# Designing a minibinder against an LprI-like protein from Sphingomonas

The target, a lysozyme inhibitor LprI-like N-terminal domain-containing protein: MILSSLLLAVQVPMCDDRDGDLAAAECWYEAGRAADARLNKVWPDILEAAREADRVFSATPHKSHASAAADLLASQRAWLKYRNAQCPLEGDYAQGGSLENVIVGRCEAELTLQRIKQLQDIAAGFREN

The starting design, a 63-residue minibinder: VSDDDDVDEKGAGAPTKMNPRQKRRVINLALQLLESEIKKNGGSPKFSPDVVARIIKMLKDAA

The site was mostly helical. The binder's long N-terminal loop ran past target L39, N40, W43, Q76 and L80. Its first helix reached target L22, Y29 and E108, and its second lay beside target E26, Y29 and R33.

All structures and binding effects here are model predictions, and experiments might show otherwise. Each variant was made from the current lead, initially the starting design, and compared with it. Changed residues always belong to the binder.

## The surfaces around target Y29 and L80

The first variant combined P15→S and M58→S. The loop proline had rested on target L80, and the second-helix methionine on target Y29. The modeled complex suggested much looser binding. No reliable pose emerged, so new contacts could not be read. Small polar serines probably covered these hydrophobic surfaces poorly, though either change could have been responsible.

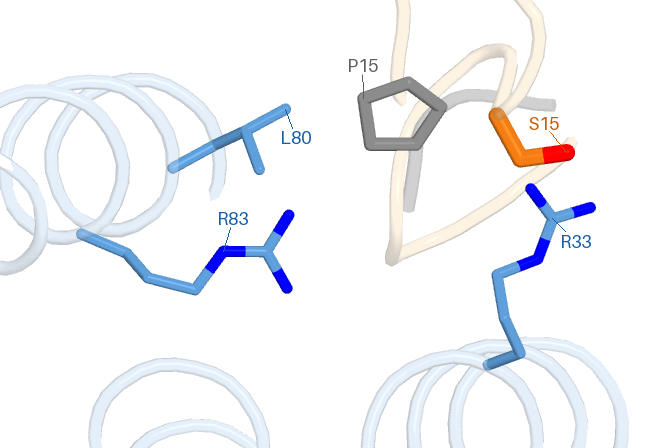
P15→S near target R33, L80 and R83, with the old side chain gray, the new one orange and target residues blue. These views use one predicted model apiece and draw its polar contacts as dashes; some don't hold up in repeat predictions, and the text doesn't count them.

Next came A12→E, M18→N and L33→V. A12 had grazed target N40 and W43, M18 had lain against target Y29, and L33 against target L22 and E26. The computed call was strongly unfavorable, again without a trustworthy pose. Replacing methionine with a short amide beside an aromatic ring was one plausible cause.

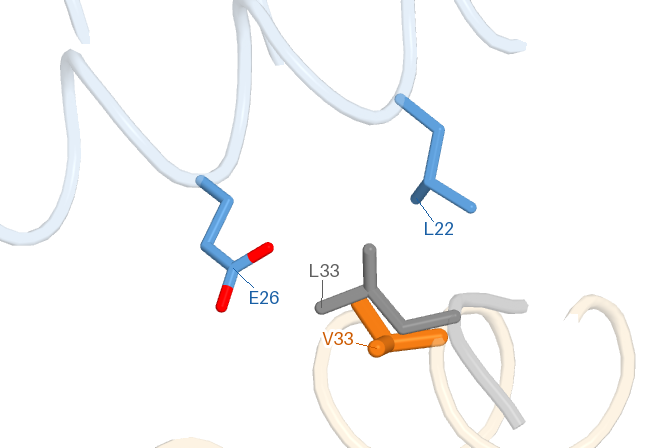
L33→V beside target L22 and E26.

L33→K and M58→H replaced side chains touching target L22 and E26, and target Y29, respectively. With this variant, binding was expected to decrease. K33 formed a salt bridge and H58 a hydrogen bond with target E26, but binder M18 left target Y29, and binder D61 approached the like-charged target E30. The new polar bonds apparently did not offset that rearrangement.

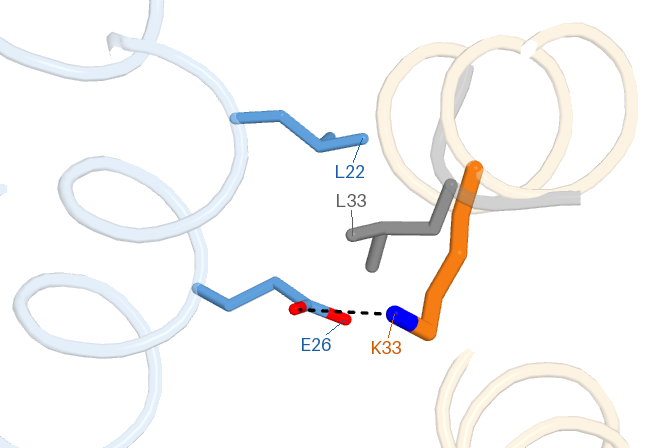
L33→K beside target L22 and E26.

## The outer loop and the first helix

Another variant paired V7→F with G11→S. V7 had contacted target W43, Q76 and R77, while G11 had skimmed target N40, W43 and P44. The model suggested essentially unchanged binding. F7 met target L73, R77 and L80, and S11 stayed peripheral. The ring seemed to trade one patch for another.

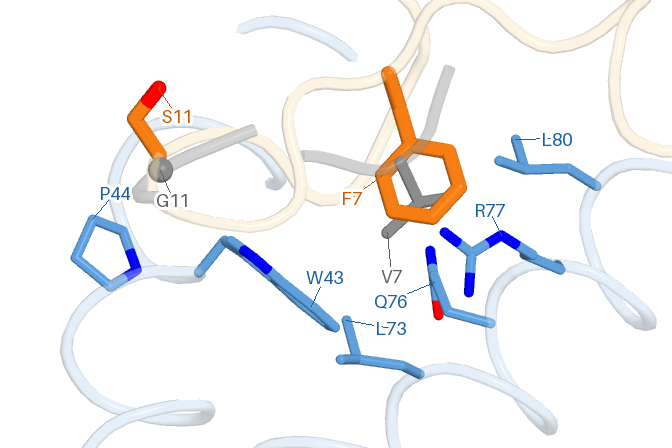
V7→F and G11→S near target W43, L73, R77 and L80.

D5→E, R21→F and L29→Q were tested together. D5 had no lasting partner, R21 had touched target P88 and paired with target D92, and L29 had sat on target A25. The predicted effect was neutral. E5 remained free, F21 covered target P88 and V104, and Q29 hydrogen-bonded to the backbone of target A25, while binder L33 lost its contacts. Gains and losses may have cancelled.

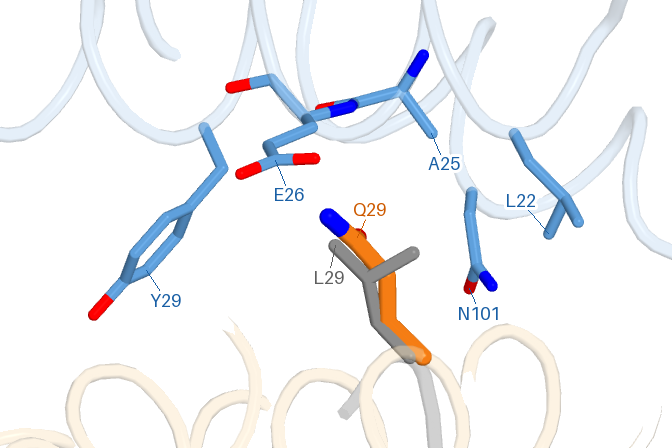
L29→Q near target A25, Y29 and N101.

## The loop between target L39 and L80

D8→F and A14→I both altered the loop. D8 had only brushed target W43, while A14 had touched target D36 and L39 and made a backbone hydrogen bond to target N40. Binding was expected to increase, and this variant became the current lead, carrying both changes forward. F8 settled against target Q76, R77 and L80, partly taking over from binder V7. I14 kept alanine's contacts and also reached target W79. Burying more nonpolar surface was the likely benefit, though neither change could be credited alone.

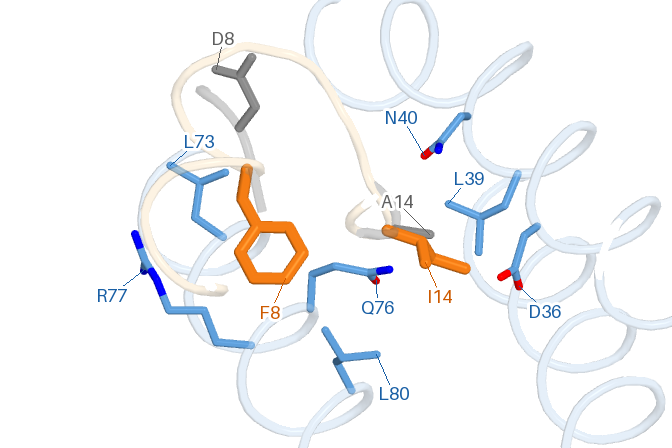
A14→I and D8→F near target L39, N40, R77 and L80.

G13→A came with T16→K. The glycine backbone had hydrogen-bonded to target N40 and Q76, and T16 had lain at the edge of target R33 and N40. The modeled complex suggested no real change in binding. A13 kept both bonds and touched target L39 and W43, K16 stayed marginal, and binder F8 slipped off target L80. A methyl group appeared to fit without net gain.

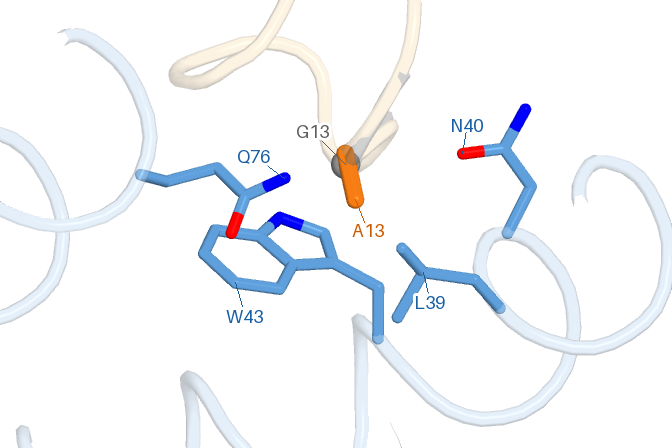
G13→A among target L39, N40, W43 and Q76.

G13→A was also paired with A12→E, altering the glycine bonded to target N40 and Q76 and the alanine grazing target N40 and W43. The computed call was neutral. A13 behaved as before, and E12 hardly engaged the target. This suggested that A12→E had not, by itself, caused the earlier loss of a reliable pose.

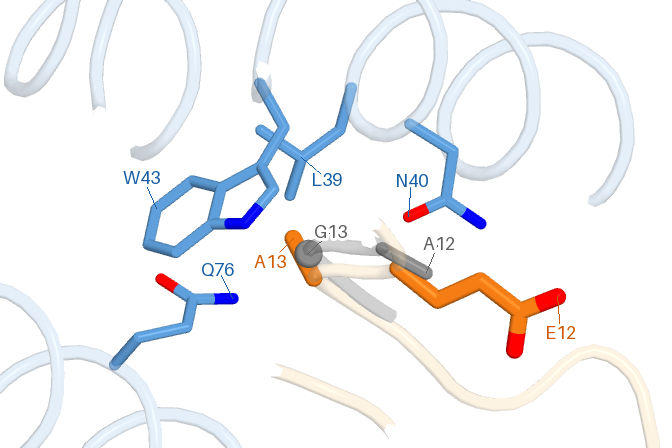
G13→A and A12→E near target L39, N40, W43 and Q76.

The next set was E9→D, G11→V and I14→N. E9 had touched target L73 and paired with target R77, G11 had skirted target W43 and P44, and I14 had covered target D36, L39 and W79. Binding was expected to fall. The pose shifted: D9 lost its partners, V11 met target L80, and N14 held only a hydrogen bond to target N40. Binder G13 also lost its bond to target Q76. Removing the hydrophobic anchor at 14 may have let the loop slide.

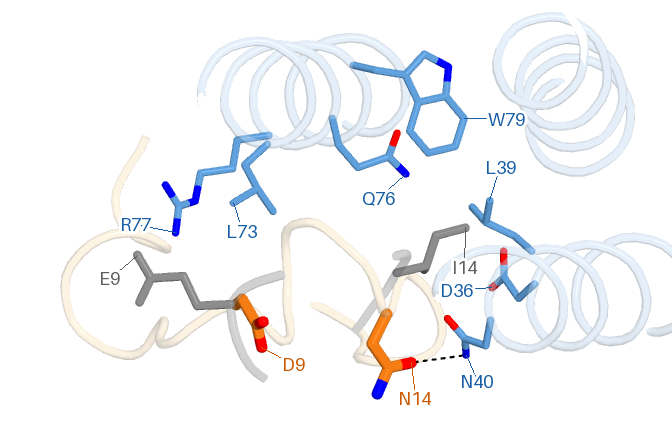
I14→N and E9→D near target L39, N40, R77 and W79.

F8→Y, I14→H and R25→K followed. F8 had lain along target Q76, R77 and L80, and I14 against target D36, L39 and W79. R25 had touched target V104 and formed a salt bridge with target E108. The model suggested far weaker binding. Y8 retained only target R77, H14 hydrogen-bonded to target D36 but missed W79, and K25 kept the bridge without touching target V104. All three gave up nonpolar contact, which probably added up.

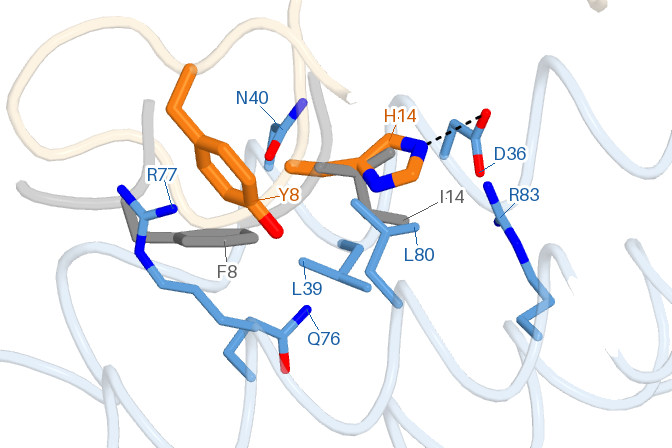
I14→H and F8→Y near target D36, L39, R77 and L80.

## The second helix and the central loop

A12→E returned alongside M58→L and K60→R. A12 had been on the fringe of target N40 and W43, M58 had rested on target Y29, and K60 had no steady partner. The prediction was favorable, and all three changes entered the current lead. E12 and R60 stayed largely uninvolved, and L58 still met target Y29. Elsewhere, binder D6 gained target L80 and N84, and I14 reached target L80, while R21 lost its bridge to target D92. Leucine may have seated the helix better, but the contacts at the changed positions did not explain the gain.

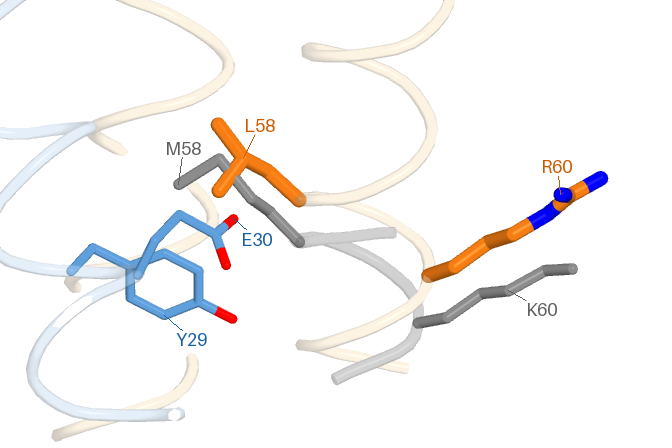
M58→L and K60→R near target Y29 and E30.

D4→E, D6→I and G13→K were then combined. D4 had grazed target N84, D6 had touched target L80 and hydrogen-bonded to N84, and G13 had bonded to target N40 and Q76. Binding was expected to decrease. In a shifted pose, E4 made no steady contact, I6 scarcely reached target L80, and K13 lost both backbone bonds. Binder I14 also left target W79. Lysine was probably too large for a spot that had accepted alanine.

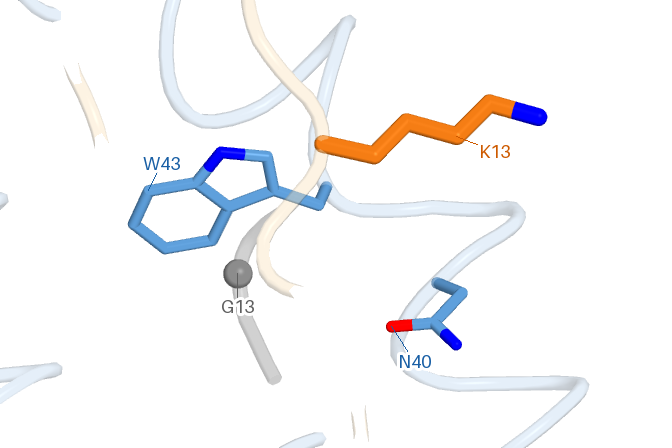
G13→K near target N40 and W43, with the old binder overlaid on the new pose.

I14→R was joined by R21→Y. I14 had contacted target D36, L39, W79 and L80, and R21 target P88. The modeled complex suggested looser binding. R14 formed a salt bridge with target D36, but lost the hydrophobic partners and approached the positive target R33. Y21 kept target P88 and hydrogen-bonded to target E100. The new ion pair seemed a poor exchange for buried nonpolar surface.

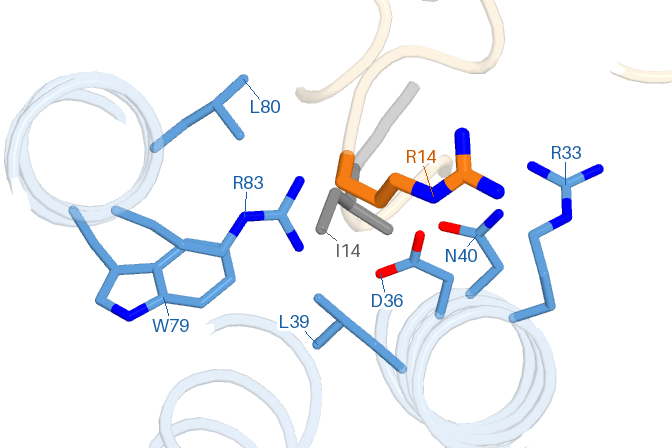
I14→R near target R33, D36, L39 and W79.

## The helices and loop across the site

G11→W, Q32→G and R54→Y spanned the binder. G11 had brushed target W43, Q32 had touched target L22 and S98 and hydrogen-bonded to N101, and R54 had formed a salt bridge with target E26. The computed call was unfavorable. W11 added little, G32 lost nearly all contact, and Y54 traded the bridge for a hydrogen bond to target E30. Those losses, or glycine's tendency to destabilize helices, could have been responsible.

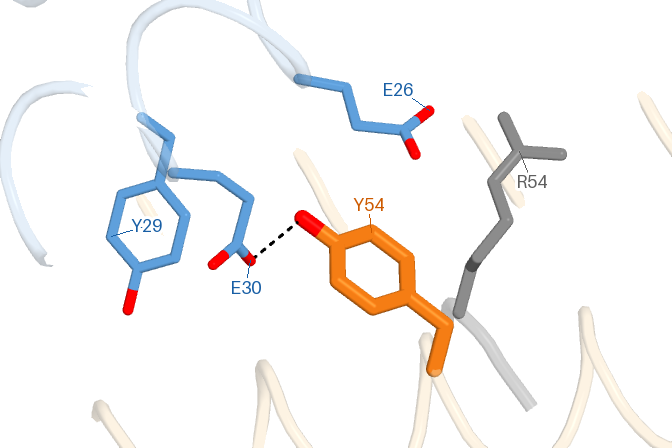
R54→Y near target E26, Y29 and E30.

G13→Y and N28→L replaced the glycine bonded to target N40 and Q76 and an asparagine just reaching target N101. Binding was expected to weaken. Y13 leaned on target N40 and W43 without either backbone bond, and L28 found no partner. As with lysine, bulk at 13 likely pushed the backbone away.

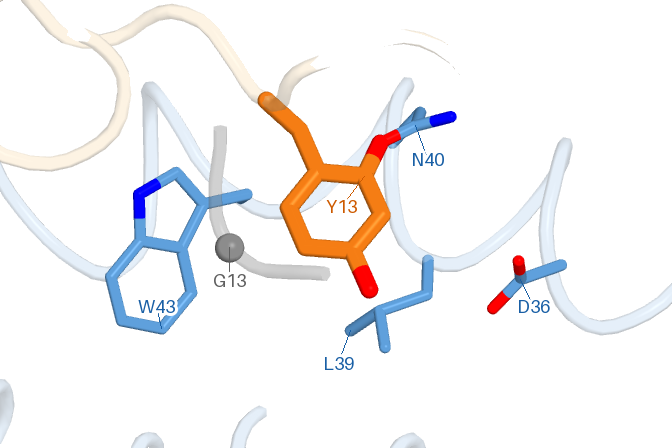
G13→Y near target L39, N40 and W43, with the old binder overlaid on the new pose.

Another variant carried F8→I, I14→V and V26→D. F8 had contacted target R77 and L80, I14 target D36, L39, W79 and L80, and V26 target Y29. The model suggested much looser binding. I8 and V14 both lost target L80. D26 hydrogen-bonded to target Y29, but binder M18 left that ring. Less cover for L80 and a charge placed against Y29 were both plausible costs.

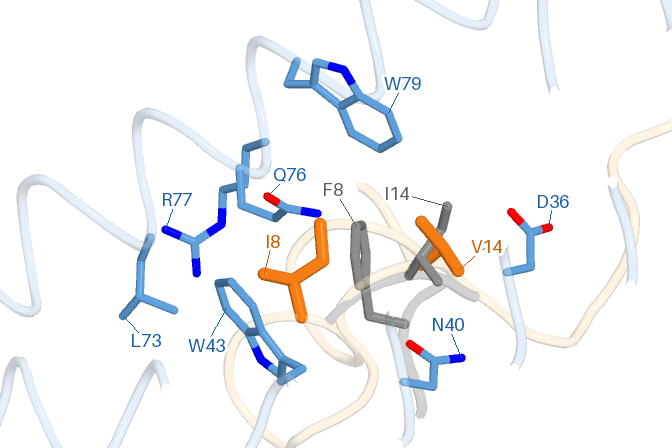
I14→V and F8→I near target D36, Q76, R77 and W79.

N19→S, R21→I and R25→I were made together. N19 had grazed target N84, R21 had touched target P88, and R25 had engaged target V104 and E108. The predicted effect was strongly unfavorable. S19 and I21 kept similar contacts, while I25 retained target V104 but lost the salt bridge, and binder D6 and I14 left target L80. With the earlier lysine result, this hinted that position 25 benefited from both arginine's reach and its charge.

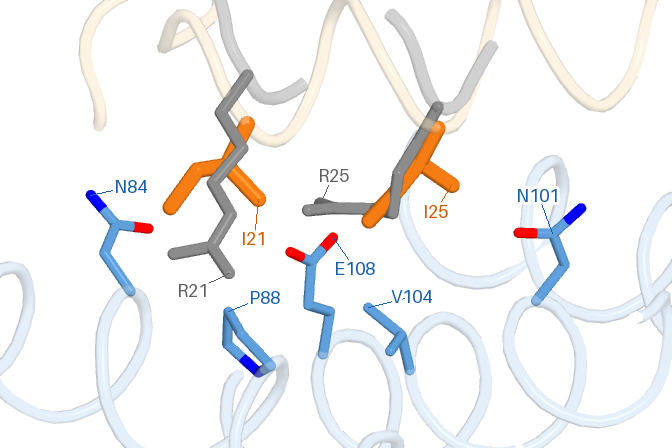
R25→I and R21→I near target P88, V104 and E108.

## The interface as a whole

The best design carried D8→F, A12→E, A14→I, M58→L and K60→R. It had a confidently modeled interface and was predicted to bind far better than the start.

Its sequence: VSDDDDVFEKGEGIPTKMNPRQKRRVINLALQLLESEIKKNGGSPKFSPDVVARIIKLLRDAA

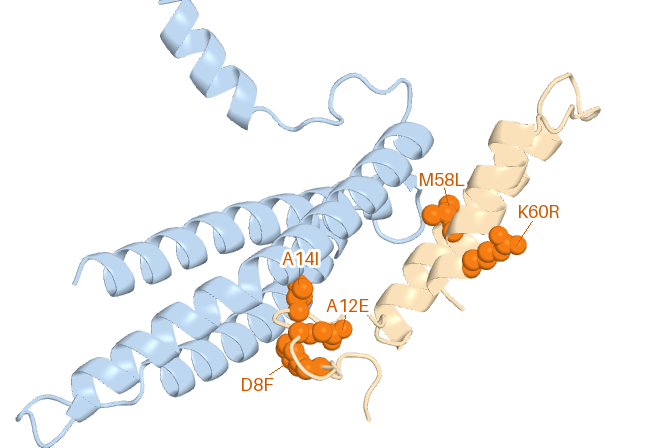
The final complex, with the target pale blue, the binder pale orange and side chains that differ from the start as orange spheres.

Since changes came in groups, preferences at single positions remained inferences. In the binder's loop, the predictions favored phenylalanine at 8, isoleucine at 14 and proline at 15, covering target L39, W79 and L80. They favored glycine or alanine at 13, leaving the backbone free to bond with target N40 and Q76. Around target Y29, they favored nonpolar side chains such as binder M18, V26 and L58.

The preferred design also kept binder R25 against target V104 and E108, Q32 against target N101, and R54 against target E26. The predictions argued against bulk at 13, polar or charged residues at 14, and giving up hydrophobic cover of target Y29 or L80 for an extra hydrogen bond or salt bridge.